# Mutations in an antibody Fv modelled against a Demequina protein

The surface covered by this Fv consisted mainly of β-strands and their adjoining loops, with acidic side chains lying among valines, alanines and aromatic residues. It belonged to a sulfatase-modifying factor enzyme domain-containing protein from Demequina.

Target sequence: MEDLTEAGHLARWNGSHYIVSAPTGIQLGSLELVGDVWEWAEFTSEYDRGVEVADRSFDSPEEALHAMLEWGGWLV

Starting Fv: VH: QVQLVQSGAEVKKPGASVKVSCKASGYDFTARDINWVRQAPGQGLEWMGEIDPYSGDTYYDEKFQGRVTMTRDTSISTAYMELSRLRSDDTAVYYCARKTFVLGSGFYYWGQGTTVTVSS VL: DIQMTQSPSFLSASVGDRVTITCRASQSISNYLAWYQQKPEKAPKRLIYKASSLDSGVPSRFSGSGSGTEFTLTISSLQPEDFATYYCQQNYNNPLTFGQGTKLEIK

Folding the sequences together gives this model.
């Protein structure tokens, strides 16, 4: 899987899923393939890590990355 | 690809305890709860509880409170479910399961199941 | 606790039939409902999440609908591989709960 970039953030494929990193190198979350749709999860919130926050899935990892960055306010 | 691989079948006598393991791979083990579900022969699915692998915090269905203990070892990405004071009606297949990331999604990933037989 | 009640518990049908299974919640669960198919000696397989979203690889003859307290799973034209047990599950509040199941058998 090719690496993805958006708004200075890197989604790097590690052999099983994407790890999303900020420009600083801090890991922010992951993108997971569920069947043939993509879902995102965030790691660095002060909120409980076990809580689901995304409200839908996406047809591509690029769309999932975008949604994650939009949710976190990282597009601006 | 996410996998949940469980320990093998167990045969126990009434009064004993059983500890089932669930080894996770293909995702960040601490990012999502592991849930435990059982199914007695010919019966439906019964949720037992969940563990947050990051904190170790648990939530048990009241039916199992006092008999079930859910733990994890993050160094080997493995969750455990221990059921004590076994009775014959604890005979069941025990599954570990994980939700996907979407809110309210239910269990997409399931272990293969561990058969526990409790007989005298 | 939220109780989930399926109907019918047992259904006999022929290949090509349209089948509807109903699941009722004892209180509102919004759309936080999943449907599972289970074949003998296998783990359950999620078919539908959030009441109406089909998982990848699930045939389009399966559909889900409903919100609040009443939900349906519909199979528009039964195929031989659809004979299985079906469960609904609420994912709204702990403790998570399943319906008692609907066994779908060939007539």
């Amino acid at each position: 899987m090719e690496d993805l970039t958006e708004a200075g953030h890197l989604a790097r494929w590690n052999g099983s899923h994407y790890i999303v990193s900020a420009p600083t190198g801090i890991q922010l979350g992951s993108l997971e393939l569920v069947g043939d749709v993509w879902e995102w999860a965030e790691f660095t919130s002060e909120y409980d890590r076990g809580v689901e926050v995304a409200d839908r899935s996406f047809d591509s990892p690029e769309e999932a990355l975008h949604a994650m960055l939009e949710w976190g306010g990282w597009l601006v | 690809q996410v996998q949940l691989v469980q320990s093998g079948a167990e045969v126990k006598k009434p009064g004993a305890s059983v500890k089932v393991s669930c080894k996770a791979s293909g995702y960040d083990f601490t990012a999502r709860d592991i849930n435990w579900v059982r199914q007695a022969p010919g019966q439906g699915l019964e949720w037992m509880g969940e563990i947050d692998p990051y904190s170790g915090d648990t939530y048990y269905d009241e039916k199992f409170q006092g008999r079930v203990t859910m733990t994890r070892d993050t160094s080997i990405s493995t969750a455990y479910m221990e059921l004590s004071r076994l009775r014959s009606d604890d005979t069941a297949v025990y599954y570990c399961a994980r939700k996907t990331f979407v809110l309210g999604s239910g269990f997409y990933y399931w272990g293969q199941g561990t058969t526990v037989t409790v007989s005298s | 606790d939220i109780q989930m009640t399926q109907s019918p518990s047992f259904l006999s049908a022929s290949v090509g039939d349209r089948v509807t299974i109903t699941c009722r919640a004892s209180q509102s669960i919004s759309n936080y409902l999943a449907w599972y198919q289970q074949k003998p000696e296998k783990a359950p397989k999620r078919l539908i999440y959030k009441a109406s979203s089909l998982d990848s690889g699930v045939p389009s003859r399966f559909s889900g609908s409903g919100s609040g307290t009443e939900f349906t799973l519909t199979i528009s034209s039964l195929q031989p591989e659809d004979f299985a047990t079906y469960y609904c599950q609420q994912n709204y509040n702990n403790p998570l709960t399943f319906g008692q199941g609907t066994k779908l058998e060939i007539k």

Every structure and effect described here was computed by a predictive model, not measured. H: and L: mark the binder's heavy and light chains, target residues have no prefix, and numbering is sequential along each chain. Each mutant was made from the template, meaning the best design up to that point.

1. H:Arg98Ile replaced the arginine at the base of CDR-H3, which formed a salt bridge with the target's Glu32. Predicted binding was reduced. The model could not place the mutant with confidence, plausibly because a short, uncharged isoleucine left the carboxylate without its charged partner.

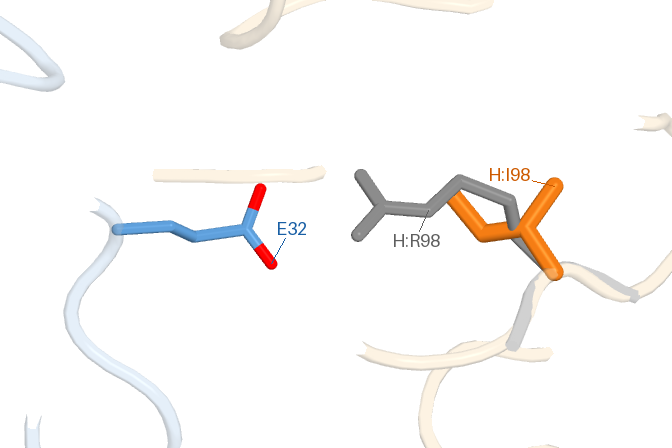
H:Arg98Ile is overlaid on the template pose beside Glu32, with the old side chain gray, the new one orange and the target blue. The close-ups each come from a single predicted structure, whose polar contacts are dashed; the text counts only contacts that most of the models share.

2. H:Asp33Gly removed a CDR-H1 side chain that had no consistent contact with the target. Computed binding went down, and no reliable pose emerged. The contacts did not explain this, although glycine may have loosened the loop or removed support within the antibody.

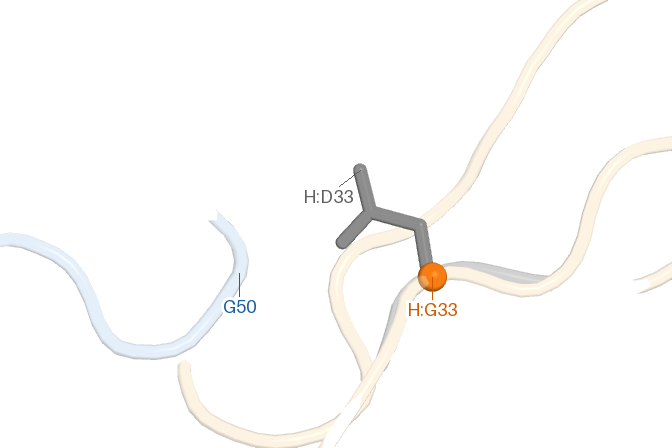
H:Asp33Gly is superimposed on the template pose near Gly50.

3. H:Arg32Val was paired with L:Tyr32Leu. The CDR-H1 arginine only grazed Ala41 and Glu52, and the CDR-L1 tyrosine made no regular contact. Predicted binding was essentially unchanged, so neither mutation was kept. The new side chains found no lasting partners, and H:Leu103 stopped resting against Glu52, which suggested that this contact mattered little.

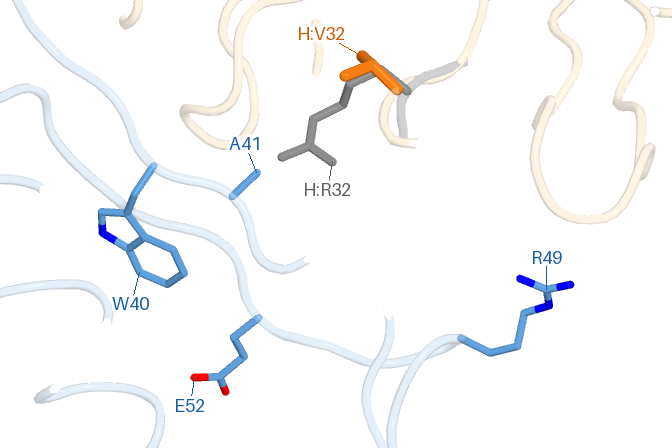
H:Arg32Val appears with Trp40, Ala41, Arg49 and Glu52.

4. H:Tyr108Phe took the hydroxyl off a CDR-H3 tyrosine that lay against Val34. This mutant was predicted to bind worse, and its placement was uncertain. Since phenylalanine retains the ring, the Val34 contact alone did not account for the loss. The hydroxyl may have helped to position the loop.

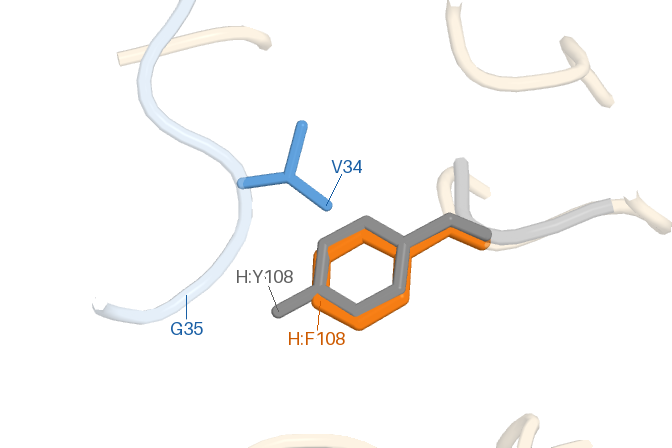
H:Tyr108Phe is shown beside Val34 and Gly35.

5. H:Phe101Arg and H:Tyr108Ser replaced two CDR-H3 aromatics. The phenylalanine sat among Glu32, Glu39, Trp40 and Ala41, with a hydrogen bond from its backbone to Glu39, while the tyrosine covered Val34. Predicted binding was reduced, with no well-defined complex. Arginine might seem suited to the nearby glutamates, but the lost ring packing probably outweighed any attraction. The cost could not be divided between the mutations.

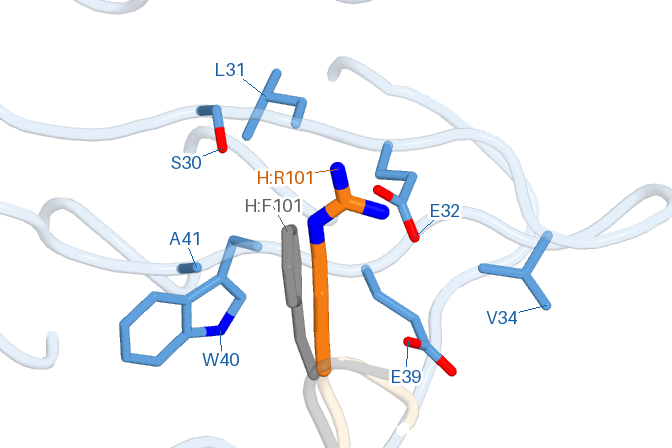
H:Phe101Arg is laid onto the template pose among residues including Glu32, Glu39, Trp40 and Ala41.

6. H:Leu103Ile came with L:Ser56Asn. The CDR-H3 leucine touched Glu52 and shared a main-chain hydrogen bond with Ala54. The CDR-L2 serine nestled against Gly35 and Asp36, hydrogen bonding to the aspartate's backbone and side chain. By the model, the mutant was less likely to bind, and its contacts could not be trusted. Isoleucine's β-branch could have strained the backbone pairing, or asparagine could have fitted the target loop poorly.

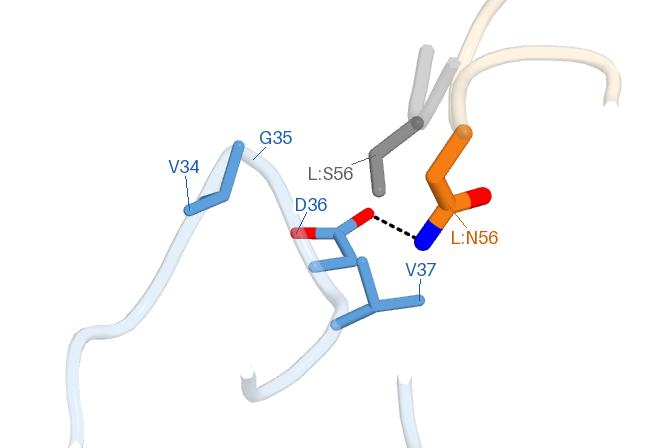
L:Ser56Asn faces the target segment from Val34 to Val37.

7. H:Arg98Trp and H:Tyr109Phe altered two CDR-H3 partners of Glu32, the salt-bridging arginine and a tyrosine that leaned on the glutamate and hydrogen bonded to it. Computed binding fell, and the model settled on no convincing arrangement. Loss of both polar interactions was a likely cause, though tryptophan's bulk may have contributed.

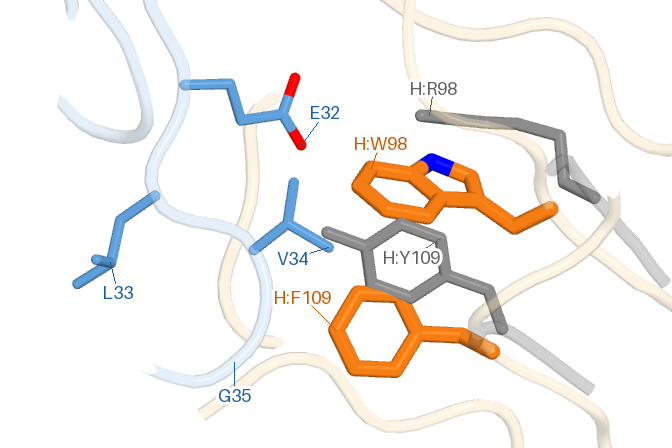
H:Arg98Trp and H:Tyr109Phe are drawn with Glu32, Leu33, Val34 and Gly35.

8. H:Tyr108Thr put a small, β-branched alcohol in place of the ring over Val34. The mutant was predicted to bind worse and lacked a dependable pose. Threonine carries its hydroxyl close to the backbone, so it presumably could not reproduce the tyrosine's reach or its packing.

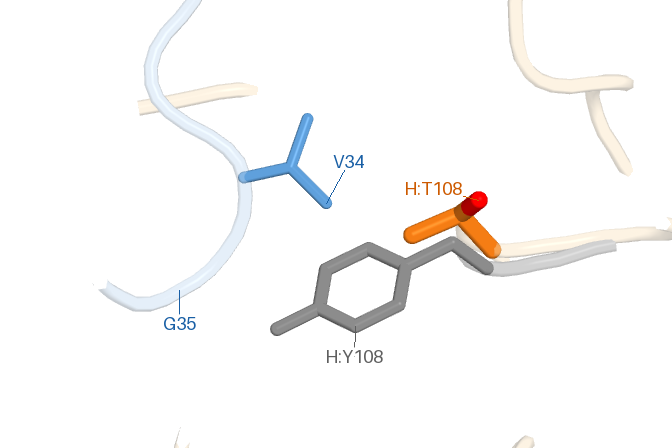
H:Tyr108Thr is overlaid on the template pose next to Val34 and Gly35.

9. H:Thr30Glu introduced an acid where a CDR-H1 threonine brushed Arg49. Computed binding stayed about level, and the template was retained. The glutamate formed no persistent contact, although H:Arg32 gained a hydrogen bond to the backbone of Gly50. The site was perhaps too exposed for opposite charges to pair usefully.

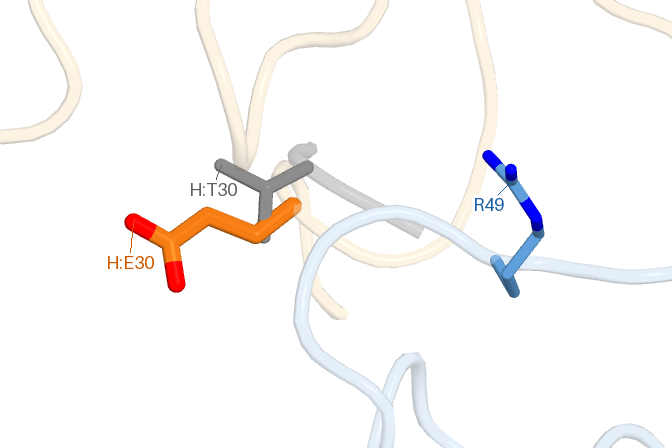
H:Thr30Glu is shown near Arg49.

10. H:Asp28Leu and H:Tyr54Arg changed two partners of Arg49, the CDR-H1 aspartate that formed a salt bridge with it and the CDR-H2 tyrosine that lay against it. Predicted binding was about the same, and the pair was not carried forward. Both new side chains contacted Phe43, and the arginine also hydrogen bonded to its backbone. These interactions may have offset those lost at Arg49.

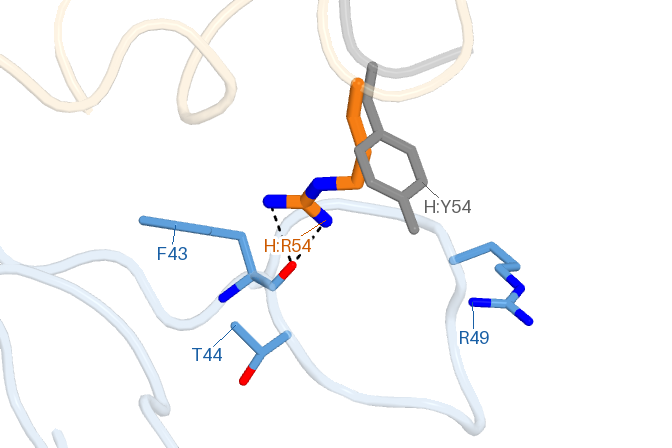
H:Tyr54Arg appears with Phe43, Thr44 and Arg49.

11. H:Tyr27Leu replaced a CDR-H1 ring in marginal contact with His17 and Glu32. Computed binding hardly moved, leaving the starting Fv as the template. The leucine did not engage the target, but the pose shifted. The salt bridge from H:Arg98 to Glu32 disappeared, as did the backbone hydrogen bonds from H:Gly26 to Ser16 and H:Phe101 to Glu39, and L:Lys50 approached the like-charged Arg56. Possibly in compensation, H:Phe101 reached His17 and L:Tyr49 hydrogen bonded to Glu39.

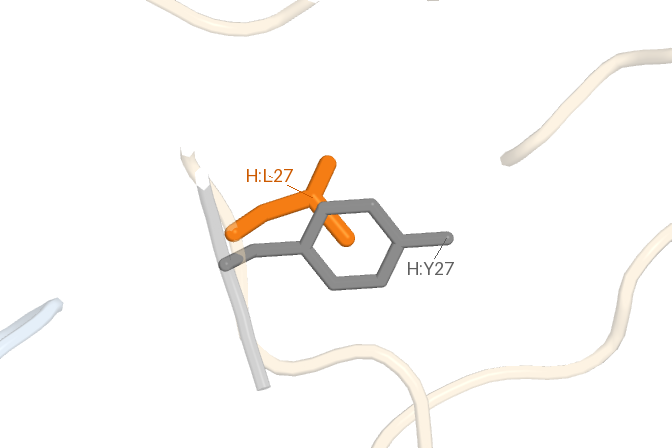
H:Tyr27Leu is shown with the template laid onto the mutant's pose.

12. H:Asp28Trp and H:Val102Leu enlarged the aspartate paired with Arg49 and a CDR-H3 valine that touched Glu39, Arg56 and Ser57. Predicted binding was improved, and this mutant became the template. The tryptophan spread over Ile19, Gln27 and Phe43, while the leucine met Glu39, Ala54 and Arg56. Additional nonpolar burial probably outweighed the loss of the salt bridge and of a hydrogen bond from L:Tyr49 to Ser57, but neither mutation was tested alone.

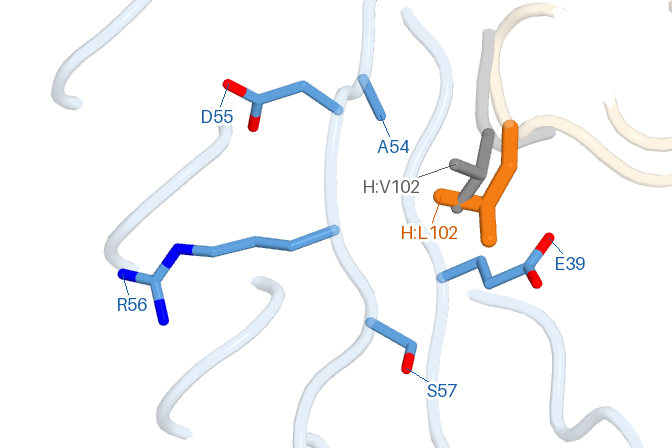
H:Val102Leu is drawn with Glu39 and the segment from Ala54 to Ser57.

13. H:Thr100Tyr placed a large ring where a CDR-H3 threonine touched Val34 and hydrogen bonded to Glu39. Computed binding dropped sharply, and the complex was no longer confidently modelled. Threonine's methyl and hydroxyl seemed well spaced for these neighbours, whereas tyrosine probably crowded the site and carried its hydroxyl too far.

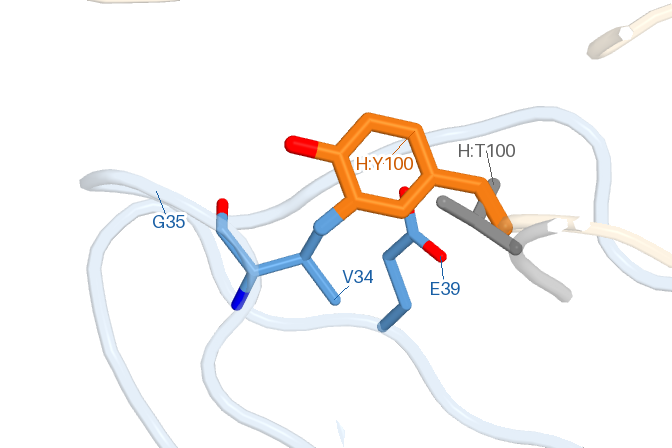
H:Thr100Tyr is shown with Val34, Gly35 and Glu39.

14. H:Tyr108Asn substituted a short amide for the tyrosine on Val34. The mutant was predicted to bind far worse, with no trustworthy placement. Taken with the phenylalanine and threonine mutants, this suggested that neither a ring nor a polar group sufficed alone, and that the position favored the whole phenol.

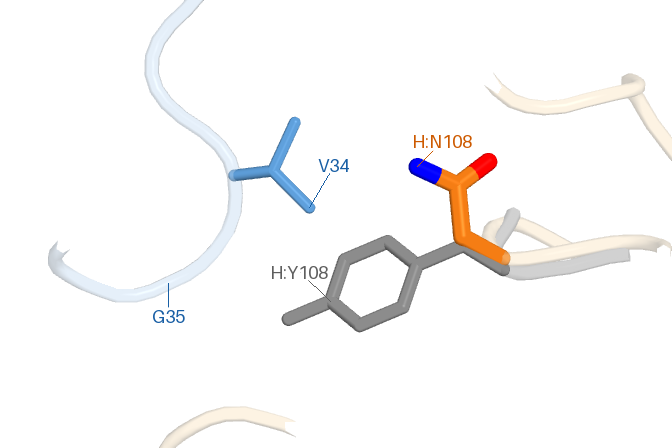
H:Tyr108Asn is superimposed on the template pose beside Val34 and Gly35.

15. H:Arg98Lys exchanged the arginine that bridged to Glu32 for another positive residue. Predicted binding was greatly reduced, and the pose became uncertain. Charge alone was apparently insufficient, as lysine lacks the reach and planar hydrogen bonding of a guanidinium. Because mutant 11 had lost the bridge at little cost while keeping the arginine, this residue may also have supported the shape of CDR-H3.

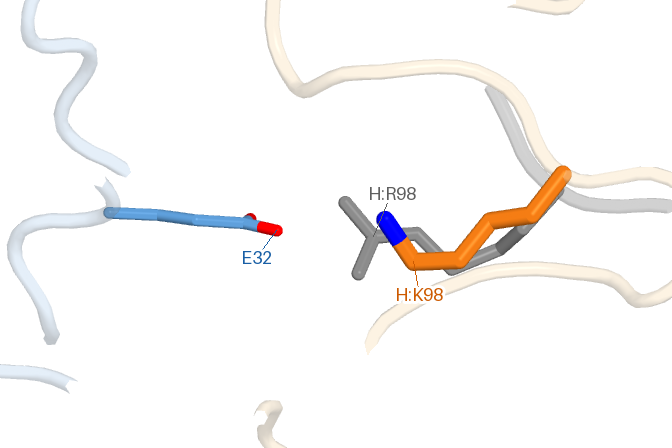
H:Arg98Lys appears opposite Glu32.

16. H:Leu103Asn put a polar residue of similar size in place of the leucine that touched Glu52 and paired with the backbone of Ala54. Computed binding went up, and the mutation joined the template. Asparagine preserved the main-chain bond and added a hydrogen bond to Asp55, while H:Tyr54 lost contact with Arg49. An amide probably suited this acidic stretch better than a hydrocarbon did.

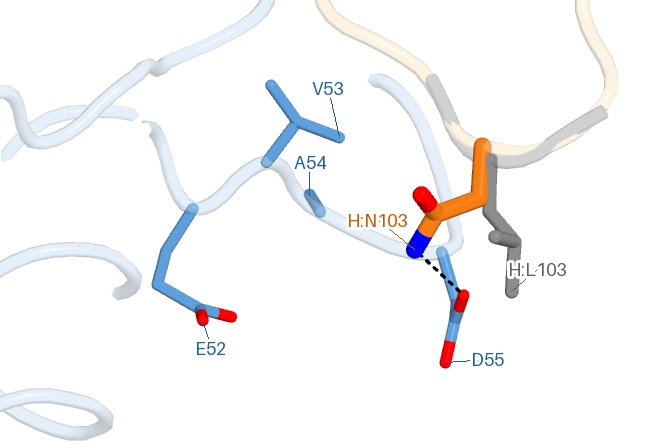
H:Leu103Asn lies alongside Glu52, Val53, Ala54 and Asp55.

17. H:Ala31Leu extended a CDR-H1 alanine that rested on Phe43. The mutant was predicted to bind far better and became the template. Leucine reached Gly29, Ser30, Ala41 and Val51 as well as Phe43. H:Trp28 also gained contact with Gly29, and H:Phe101 formed a main-chain hydrogen bond with Ala54. The leucine appeared to fill a largely nonpolar hollow over the small strand residues, helping both loops to settle.

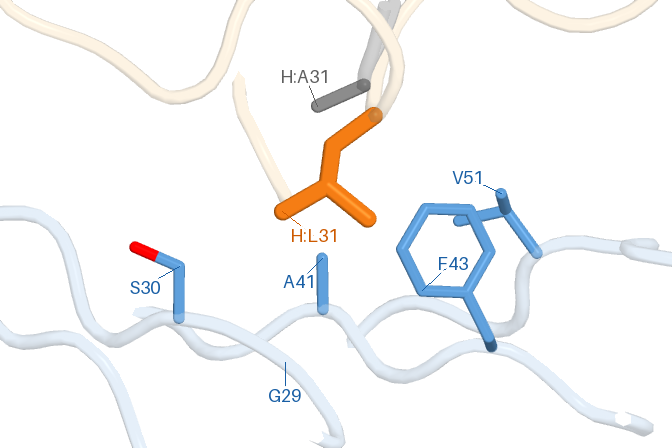
H:Ala31Leu is shown among Gly29, Ser30, Ala41, Phe43 and Val51.

The best design overall combined H:Asp28Trp, H:Ala31Leu, H:Val102Leu and H:Leu103Asn. It was predicted to bind far better than the starting Fv, with a confidently modelled interface.

Final Fv: VH: QVQLVQSGAEVKKPGASVKVSCKASGYWFTLRDINWVRQAPGQGLEWMGEIDPYSGDTYYDEKFQGRVTMTRDTSISTAYMELSRLRSDDTAVYYCARKTFLNGSGFYYWGQGTTVTVSS VL: DIQMTQSPSFLSASVGDRVTITCRASQSISNYLAWYQQKPEKAPKRLIYKASSLDSGVPSRFSGSGSGTEFTLTISSLQPEDFATYYCQQNYNNPLTFGQGTKLEIK

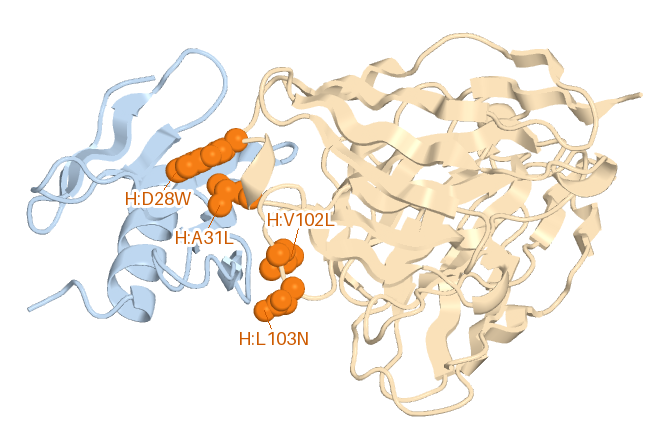
The final complex has the target in pale blue, the binder in pale orange and the side chains that differ from the start as orange spheres.

For this target, the predictions favored an interface carried by CDR-H1 and CDR-H3. In CDR-H1, they preferred substantial hydrophobic side chains around Phe43, most clearly H:Leu31. H:Trp28 covered the same patch, although its benefit was seen only together with H:Leu102. In CDR-H3, they favored the aromatic H:Phe101 against the strands, main-chain pairing with Ala54, and the polar H:Asn103 beside Asp55.

They also favored keeping H:Arg98 opposite Glu32, the compact H:Thr100 between Val34 and Glu39, and H:Tyr108 on Val34. The case for retaining H:Phe101, H:Tyr109 and the small L:Ser56 rested on their contacts and on double mutants. By the model, the changes to avoid were a bulky ring at H:Thr100, glycine at H:Asp33, and even conservative replacements of H:Arg98 or H:Tyr108.